The target is a DUF309 domain-containing protein from Sulfolobaceae.

Target sequence: MRFLLFFKSERDAEEVKKYLRGSNLDVIDVRRGKLLEVDLRGEQKDLEVVKTMMGEPLEVVNAERLTGSFWEKFNSERFWECHELLEDRWKVSSGEERKYLQALIFLCTSLLKYRKGQIEVSNQLLEKALSLISELPEERLPLLYSKFVLNT

Starting minibinder: IIELLEEAVDHLVEGYERKIEELEKYGSKGPLSAEEEIAIVKRKMKRSKKAFRPQLRIQKEMEAKQ

The two are predicted to dock like this:
């Protein structure tokens, strides 16, 4: 199973990742957004270990069954979830919609890298996102935004 | 989120500007002249700014409605 645990914590993401991995937890990643996000592979008992080490999370999400609004996650800066939701829609898309979704995927990945301080990689991904947007007719962008960002 | 998007684009633009400065100071190491490489970077920078502004405006409008 895979869980996302969200904490109201100002601790450094890399420090927390090392701390949790030191207890033999399979921590895929720790991400800094508006909250501290722990990406954990394991079972229910592993959640209890994390809770013992870090206190009660504000939210626990089953990462294998993502639900909720893309708009809400995007504004909460939960870009890994955004990326996953977009890929599901991208897989069944074509034409201009597929290009727009790919741009949003690059954008979310860019922001994930930006948050980790990987500025050069973030810039490369952001450039790809903006290049794809520039290939779309400008008059189409509000409709694509409404469909794929707001109504998700 | 708007502030984060603006920060990310600012860093992209700064990256382009640093590339131009390096080309002006040290020249090109590749097959193209420094002037040709600078023109390419400037075109990429202009395209990125053009693409970003409409999207940022849409985001600001939608957040104002919430």
């Amino acid at each position: 199973m895979r869980f996302l645990l969200f904490f109201k914590s100002e601790r450094d993401a890399e420090e927390v990742k090392k701390y949790l991995r030191g207890s033999n937890l399979d921590v895929i990643d720790v991400r800094r957004g508006k909250l501290l996000e722990v990406d954990l592979r394991g079972e229910q008992k592993d959640l209890e270990v994390v809770k013992t080490m870090m206190g009660e999370p504000l939210e626990v999400v089953n990462a294998e069954r993502l639900t909720g609004s893309f708009w809400e996650k995007f504004n909460s800066e939960r870009f890994w979830e955004c990326h996953e939701l977009l890929e599901d829609r991208w897989k069944v898309s074509s034409g201009e919609e597929r290009k727009y979704l790919q741009a949003l995927i690059f954008l979310c990945t860019s922001l994930l890298k930006y948050r980790k301080g990987q500025i050069e990689v973030s810039n490369q991904l952001l450039e790809k996102a903006l290049s794809l947007i520039s290939e779309l007719p400008e008059e189409r962008l509000p409709l694509l935004y409404s469909k794929f960002v707001l109504n998700t | 989120i708007i502030e984060l998007l603006e920060e990310a684009v600012d860093h992209l633009v700064e990256g382009y500007e640093r590339k131009i400065e390096e080309l002006e100071k040290y020249g090109s190491k590749g097959p193209l002249s420094a002037e040709e490489e600078i023109a390419i970077v400037k075109r990429k920078m202009k395209r990125s700014k053009k693409a970003f502004r409409p999207q940022l405006r849409i985001q600001k409008e939608m957040e104002a409605k919430q």

All structures and outcomes below were predicted by computer and judged at the binding interface; none was measured.

Introducing Q66N into the binder left its predicted affinity for the target about unchanged. Q66, in the binder's terminal loop, had only grazed target W71, and the shorter asparagine held no steady contact. There was evidently little to lose, and the starting sequence remained the working design.

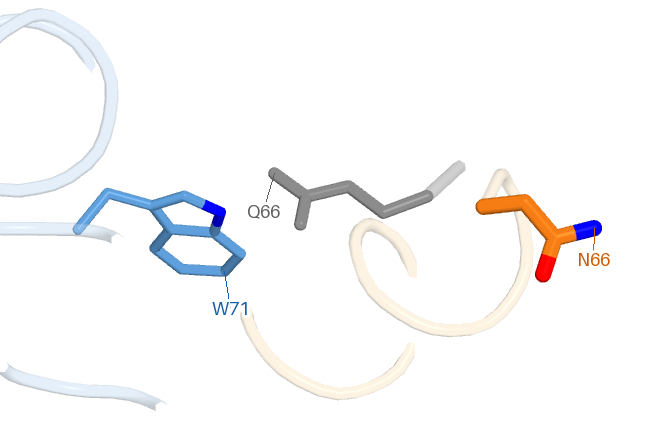
The Q66N edit near target W71, with the old side chain in gray, the new one in orange and target residues in blue. Only one of the repeated predictions is pictured each time, with dashes for its possible hydrogen bonds; a bond that most other predictions lack is treated as absent in the text.

Under the L12F/Y16E/R47Q mutant, interaction with the target was predicted to be strongly disfavoured. On binder helix 1, L12 had packed against target N123, L126 and E127, with a backbone hydrogen bond to N123, and Y16 had hydrogen-bonded to target E127. On helix 2, R47 had rested on target S134. The mutant could not be placed reliably. A glutamate facing E127 might be repelled, but the edits were not separated.

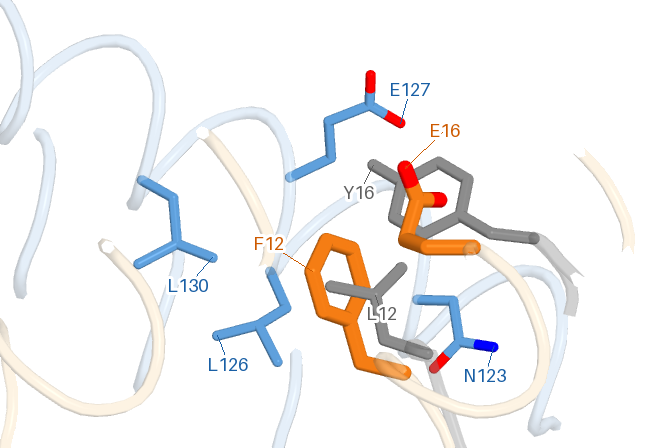
L12F and Y16E beside target N123, L126, E127 and L130.

The L5E/L12I/R47N mutant's affinity probably sank far below that of the working design. Again no dependable complex emerged. Binder L5 had packed on target L107, so glutamate would bring a charge to a hydrophobic patch. Isoleucine at 12 also branches closer to the backbone than leucine, which might fit less well.

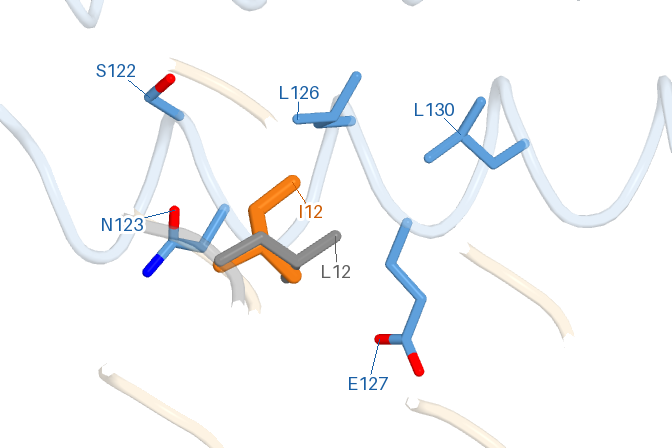
L12I, laid onto the earlier design's pose, beside target N123, L126 and E127.

Modelled binding after I58T was weaker. I58, on binder helix 2, had packed on target P142 and Y145, whereas threonine kept only Y145. Contacts shifted elsewhere too: binder F52 reached target L107, but binder A51 lost target I133 and binder H11 lost its backbone hydrogen bond to target N123. This single edit suggested that the proline and tyrosine rings suit a larger, nonpolar partner.

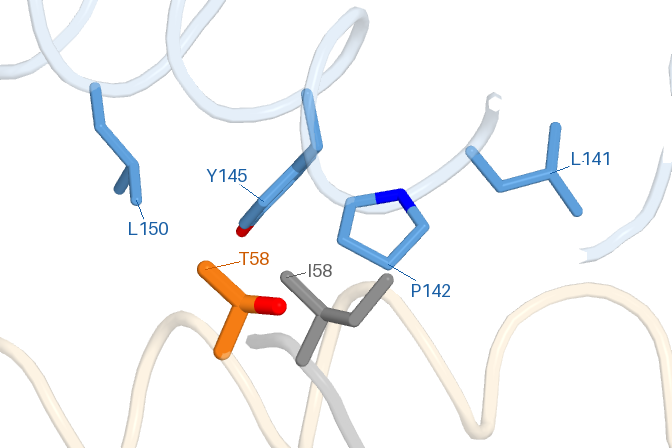
I58T among target L141, P142, Y145 and L150.

The G15S/A39E/M62E mutant was expected to bind more tightly than the working design, and it took over that role. The contacts did not explain the gain. Binder position 15 still only brushed target N123, position 39 still had no steady partner, and E62 packed on target W71 and L150 as methionine had. Binder H11 even lost its backbone hydrogen bond to target N123.

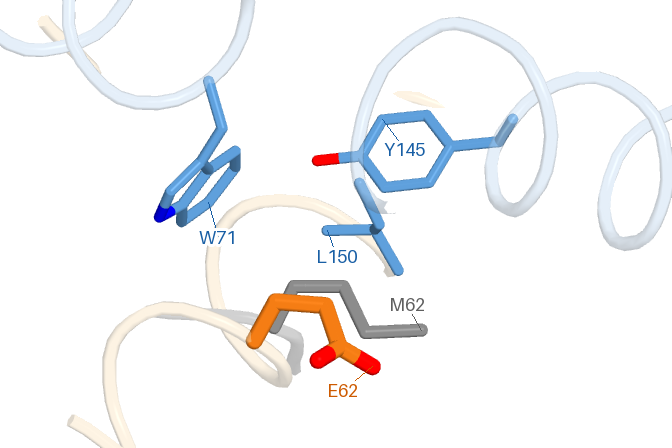
M62E beside target W71, Y145 and L150.

Introducing R47Y left predicted affinity about level with the working design. The tyrosine kept arginine's packing on target S134, added a hydrogen bond to its backbone and reached target L130. Meanwhile binder A51, I58 and E62 lost target L130, P142 and L150, respectively. The local gains may have been cancelled by those losses, and R47 stayed.

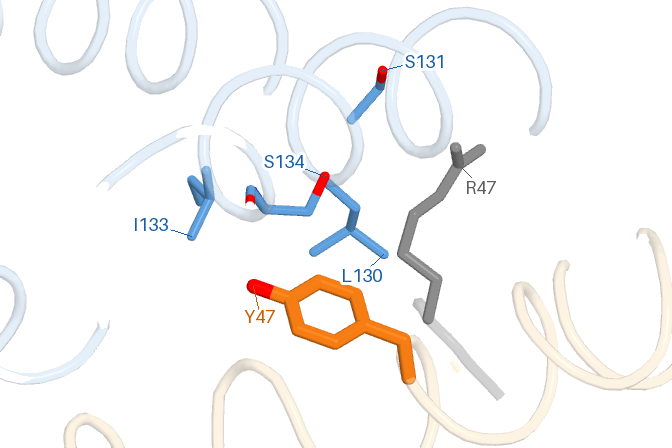
R47Y beside target L130, S131, I133 and S134.

Under L12F/E62F/E63R, the modelled interaction was strongly disfavoured. Both phenylalanines kept their predecessors' packing partners, but binder position 12 lost its backbone hydrogen bond to target N123. R63 gave up the glutamate's faint contact with target W71 and N75. Elsewhere, binder H11 lost target I119, and S48 replaced A51 against target L130. The larger rings thus found no new partners and may have disturbed the fit.

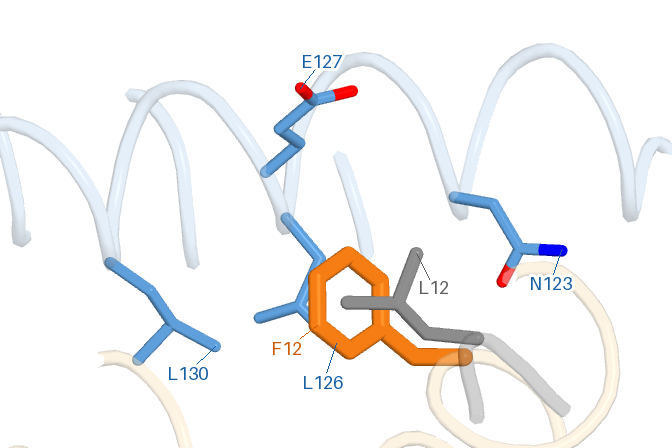
L12F against target N123, L126, E127 and L130.

The L4M/R47L/S48L/E63W mutant's affinity probably fell well beneath that of the working design. Its position on the target was uncertain. Binder L4 had nestled among target E77, F79, L111, Y114 and R115, where flexible methionine might sit less snugly. However, R47 also lost its charge, and the marginal contacts at binder 48 and 63 became bulkier, so the cause remained open.

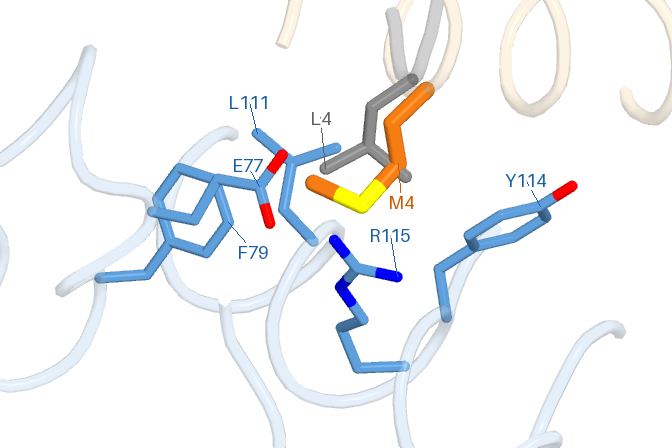
L4M among target E77, F79, L111, Y114 and R115.

Predicted binding after I1V/K44R/A51M/Q59L was weaker. Binder V1 kept isoleucine's contacts, and R44 formed a new salt bridge with target E127. However, M51 only skimmed target L130 and I133, where alanine had packed closely. L59 still touched target W71 but could not make glutamine's hydrogen bonds to target N75 and Y145. These losses plausibly outweighed the salt bridge.

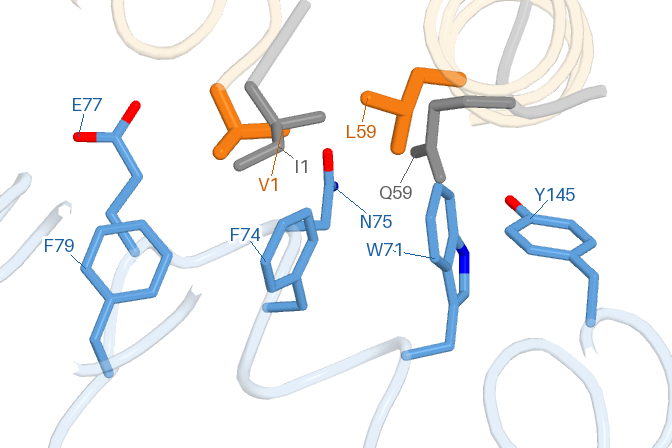
I1V and Q59L with target W71, F74, N75, E77, F79 and Y145.

The I1V/S48M/Q66I mutant was expected to bind about as well as the working design. Binder V1 again retained target F74, N75 and F79 and the backbone hydrogen bond to target E77. M48 spread across target E127, L130 and S131, well beyond the serine's reach, while I66 found no steady partner. The extra packing brought no net benefit in this combination, and the edits were dropped.

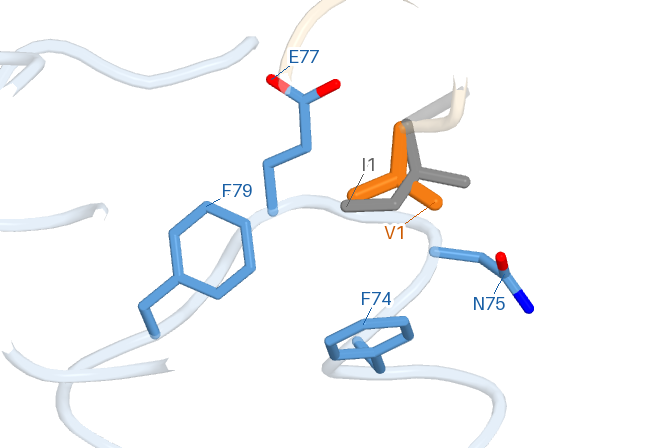
I1V beside target F74, N75, E77 and F79.

Introducing A8Y into the binder sharply decreased its predicted affinity. A8, on helix 1, had lightly touched target L111, Y114, N123 and L126, and with tyrosine no reliable arrangement was found. Since this edit came alone, the likely reading is that the helix lay too close to the target to admit a ring. Light contact need not mean spare room.

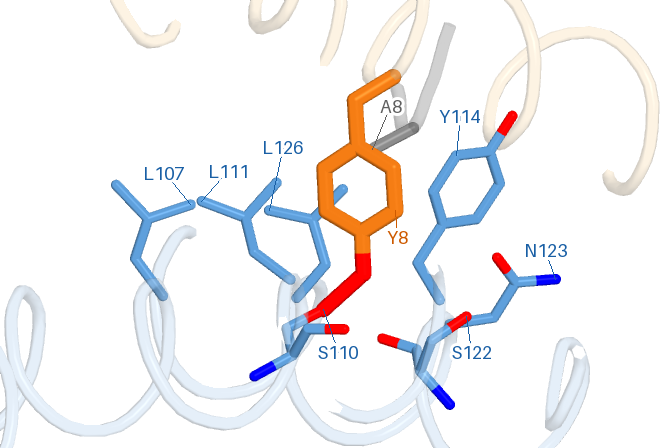
A8Y amid target L107, L111, Y114, N123 and L126.

Under L5A/S48W/A51V/E62D, interaction was predicted to be heavily disfavoured. No trustworthy bound structure was obtained. Binder L5, which had packed on target L107, and binder E62, on target W71 and L150, were both shortened. Binder positions 48 and 51 both grew beside target L130. Lost packing or crowding could each have been responsible.

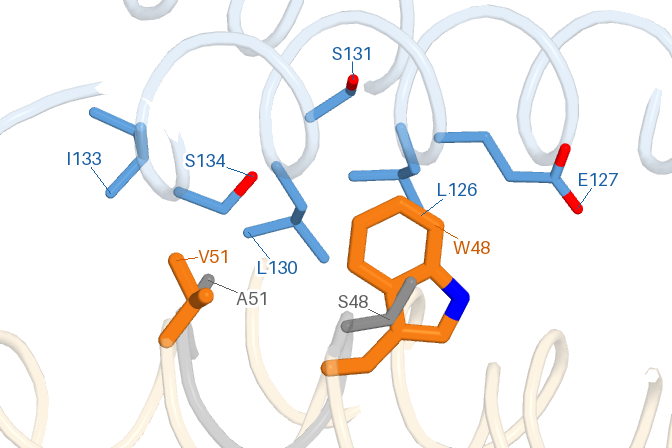
A51V and S48W near target L126, L130, I133 and S134.

The Q55F mutant's affinity probably rose far above that of the working design. Glutamine, on binder helix 2, had hydrogen-bonded to target Y100. Phenylalanine gave up that bond and packed against target F74, L104, L107 and Y145. A polar side chain had apparently been underusing a hydrophobic pocket, and burying a ring there was worth more than the bond. Q55F joined the working design.

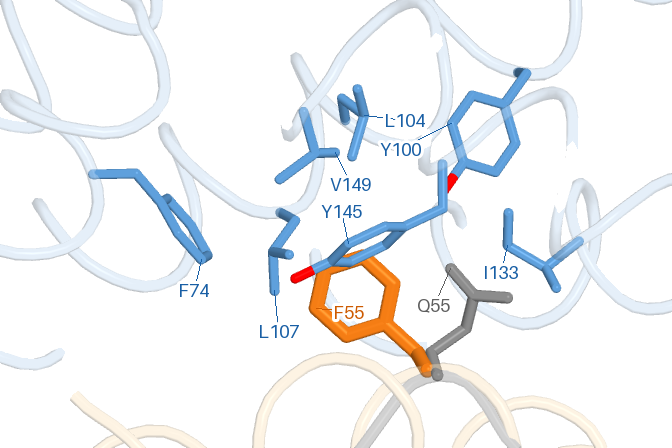
Q55F among target F74, Y100, L104, L107, I133 and Y145.

Computed binding after L12F/Y16F/S48H/F55K was much weaker. The mutant had no well-defined placement. Lysine at binder 55 would put a charge into the hydrophobic pocket, and F16 lacked the hydroxyl for bonding to target E127. Binder positions 12 and 48 were also enlarged, near target L126 and L130. The lysine was a natural suspect, though not an isolated one.

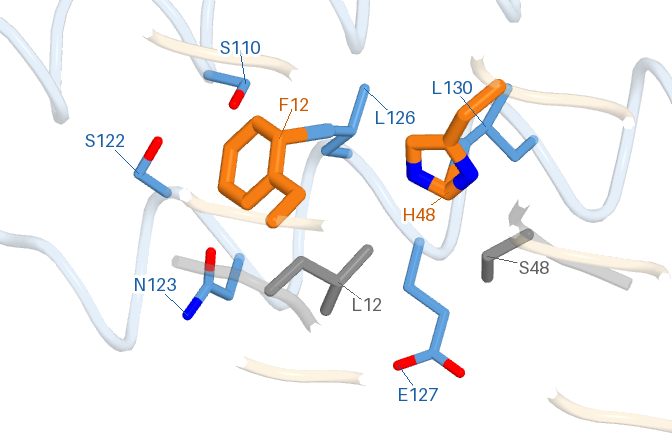
L12F and S48H near target N123, L126, E127 and L130.

The H11E/R43K/P54I/Q66W mutant was expected to bind more tightly than the working design, and all its edits were carried forward. Binder E11 kept target I119 but lost target Y114, and position 43 remained without a steady partner. I54 packed on target E138, whereas proline had only grazed target L141; removing a proline may also have steadied helix 2. W66 packed on target W71 and L150 and hydrogen-bonded to target N151, far more than glutamine had managed. Elsewhere, binder F55 gained target I133 as A51 lost it. The changes at 54 and 66 offered plausible explanations, but neither was tested alone.

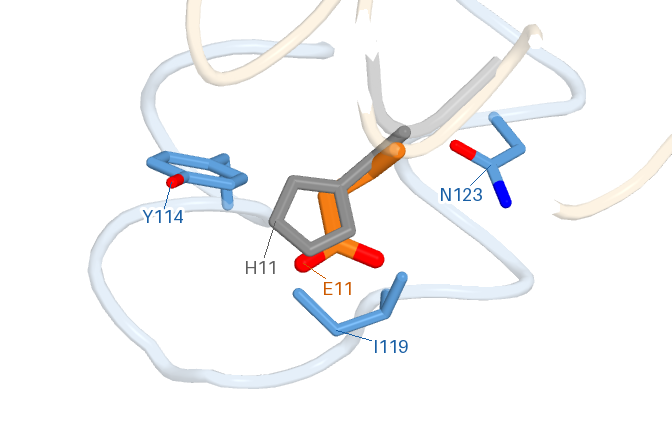
H11E beside target Y114, I119 and N123.

Introducing L4F/L12M/I54L/I58R greatly decreased predicted affinity. Binder F4 and L54 kept the same partners as before, but M12 lost the backbone hydrogen bond to target N123. R58 gained a hydrogen bond to target S146 and lost target L141, setting a charge beside a largely nonpolar surface. Binder Y16 also lost its hydrogen bond to target E127, and F55 lost target I133. A new salt bridge from binder K50 to target E138 evidently did not compensate.

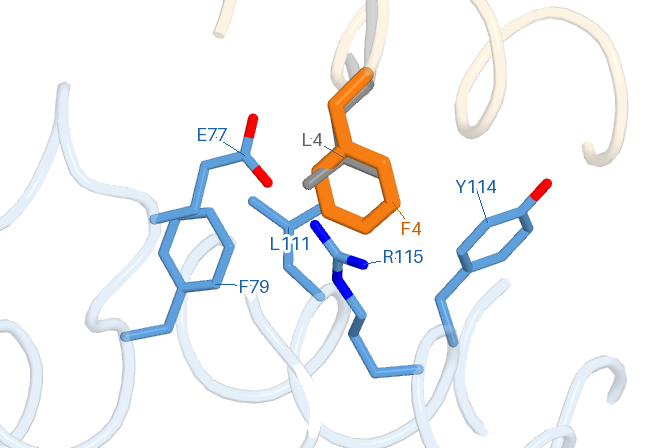
L4F among target E77, F79, L111, Y114 and R115.

Under V9I/L12A/E63A, the predicted interaction was strongly disfavoured. Binder I9 packed on target L126 as valine had. A12 kept only its packing on target N123, losing L126, E127 and the backbone hydrogen bond. A63 still touched target W71 but lacked the hydrogen bonds to target W71 and Y145 that glutamate had by then acquired. Binder W66 also lost its bond to target N151. Either truncation could have accounted for the decline.

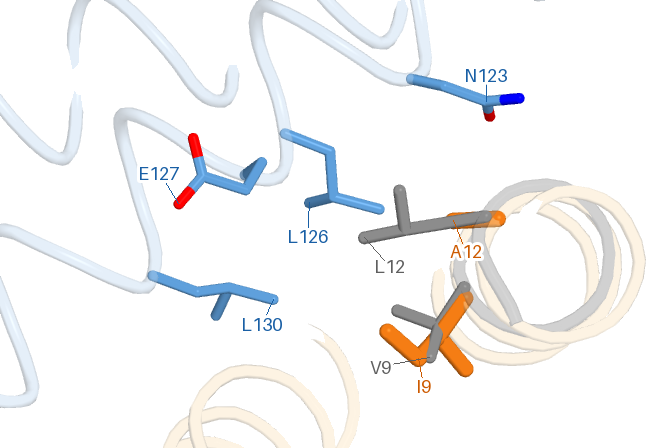
L12A and V9I beside target N123, L126, E127 and L130.

The best design overall therefore carried H11E/G15S/A39E/R43K/P54I/Q55F/M62E/Q66W. It was predicted to bind far better than the start, with a confidently modelled interface.

Final minibinder: IIELLEEAVDELVESYERKIEELEKYGSKGPLSAEEEIEIVKKKMKRSKKAFRIFLRIQKEEEAKW

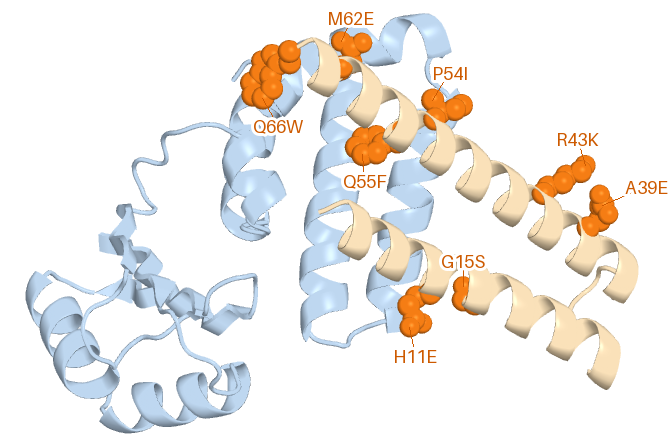
The whole final complex, with the target in pale blue, the binder in pale orange and side chains that differ from the start as orange spheres.

For this target, the predictions favoured close hydrophobic packing from both binder helices. The clearest preference was for phenylalanine at binder 55, which finally lay against target L107, I133 and Y145. Nearby, binder 58 did best as isoleucine on target L141, P142 and Y145. At the end of the binder, E63 hydrogen-bonded to target W71 and Y145, and W66 covered target W71 and L150. Those residues, like I54 and E62, were supported only by combined edits.

Along helix 1, the predictions favoured an aliphatic residue at binder 1 against target F74 and F79, leucines at 4 and 5 against target L111 and its neighbours, and a small residue at 8. Binder E7 and Y16 supplied hydrogen bonds to target Y114 and E127. Leucine at binder 12, against target N123, L126 and E127, appeared worth keeping: every mutant that replaced it fared far worse, though always alongside other edits.

The predictions argued against a large ring at binder 8 and a small polar residue at 58. More tentatively, they argued against charges at binder 5, 55 and 58 and against enlarging A51 beside target L130. An added salt bridge or hydrogen bond did not suffice when packing elsewhere was lost.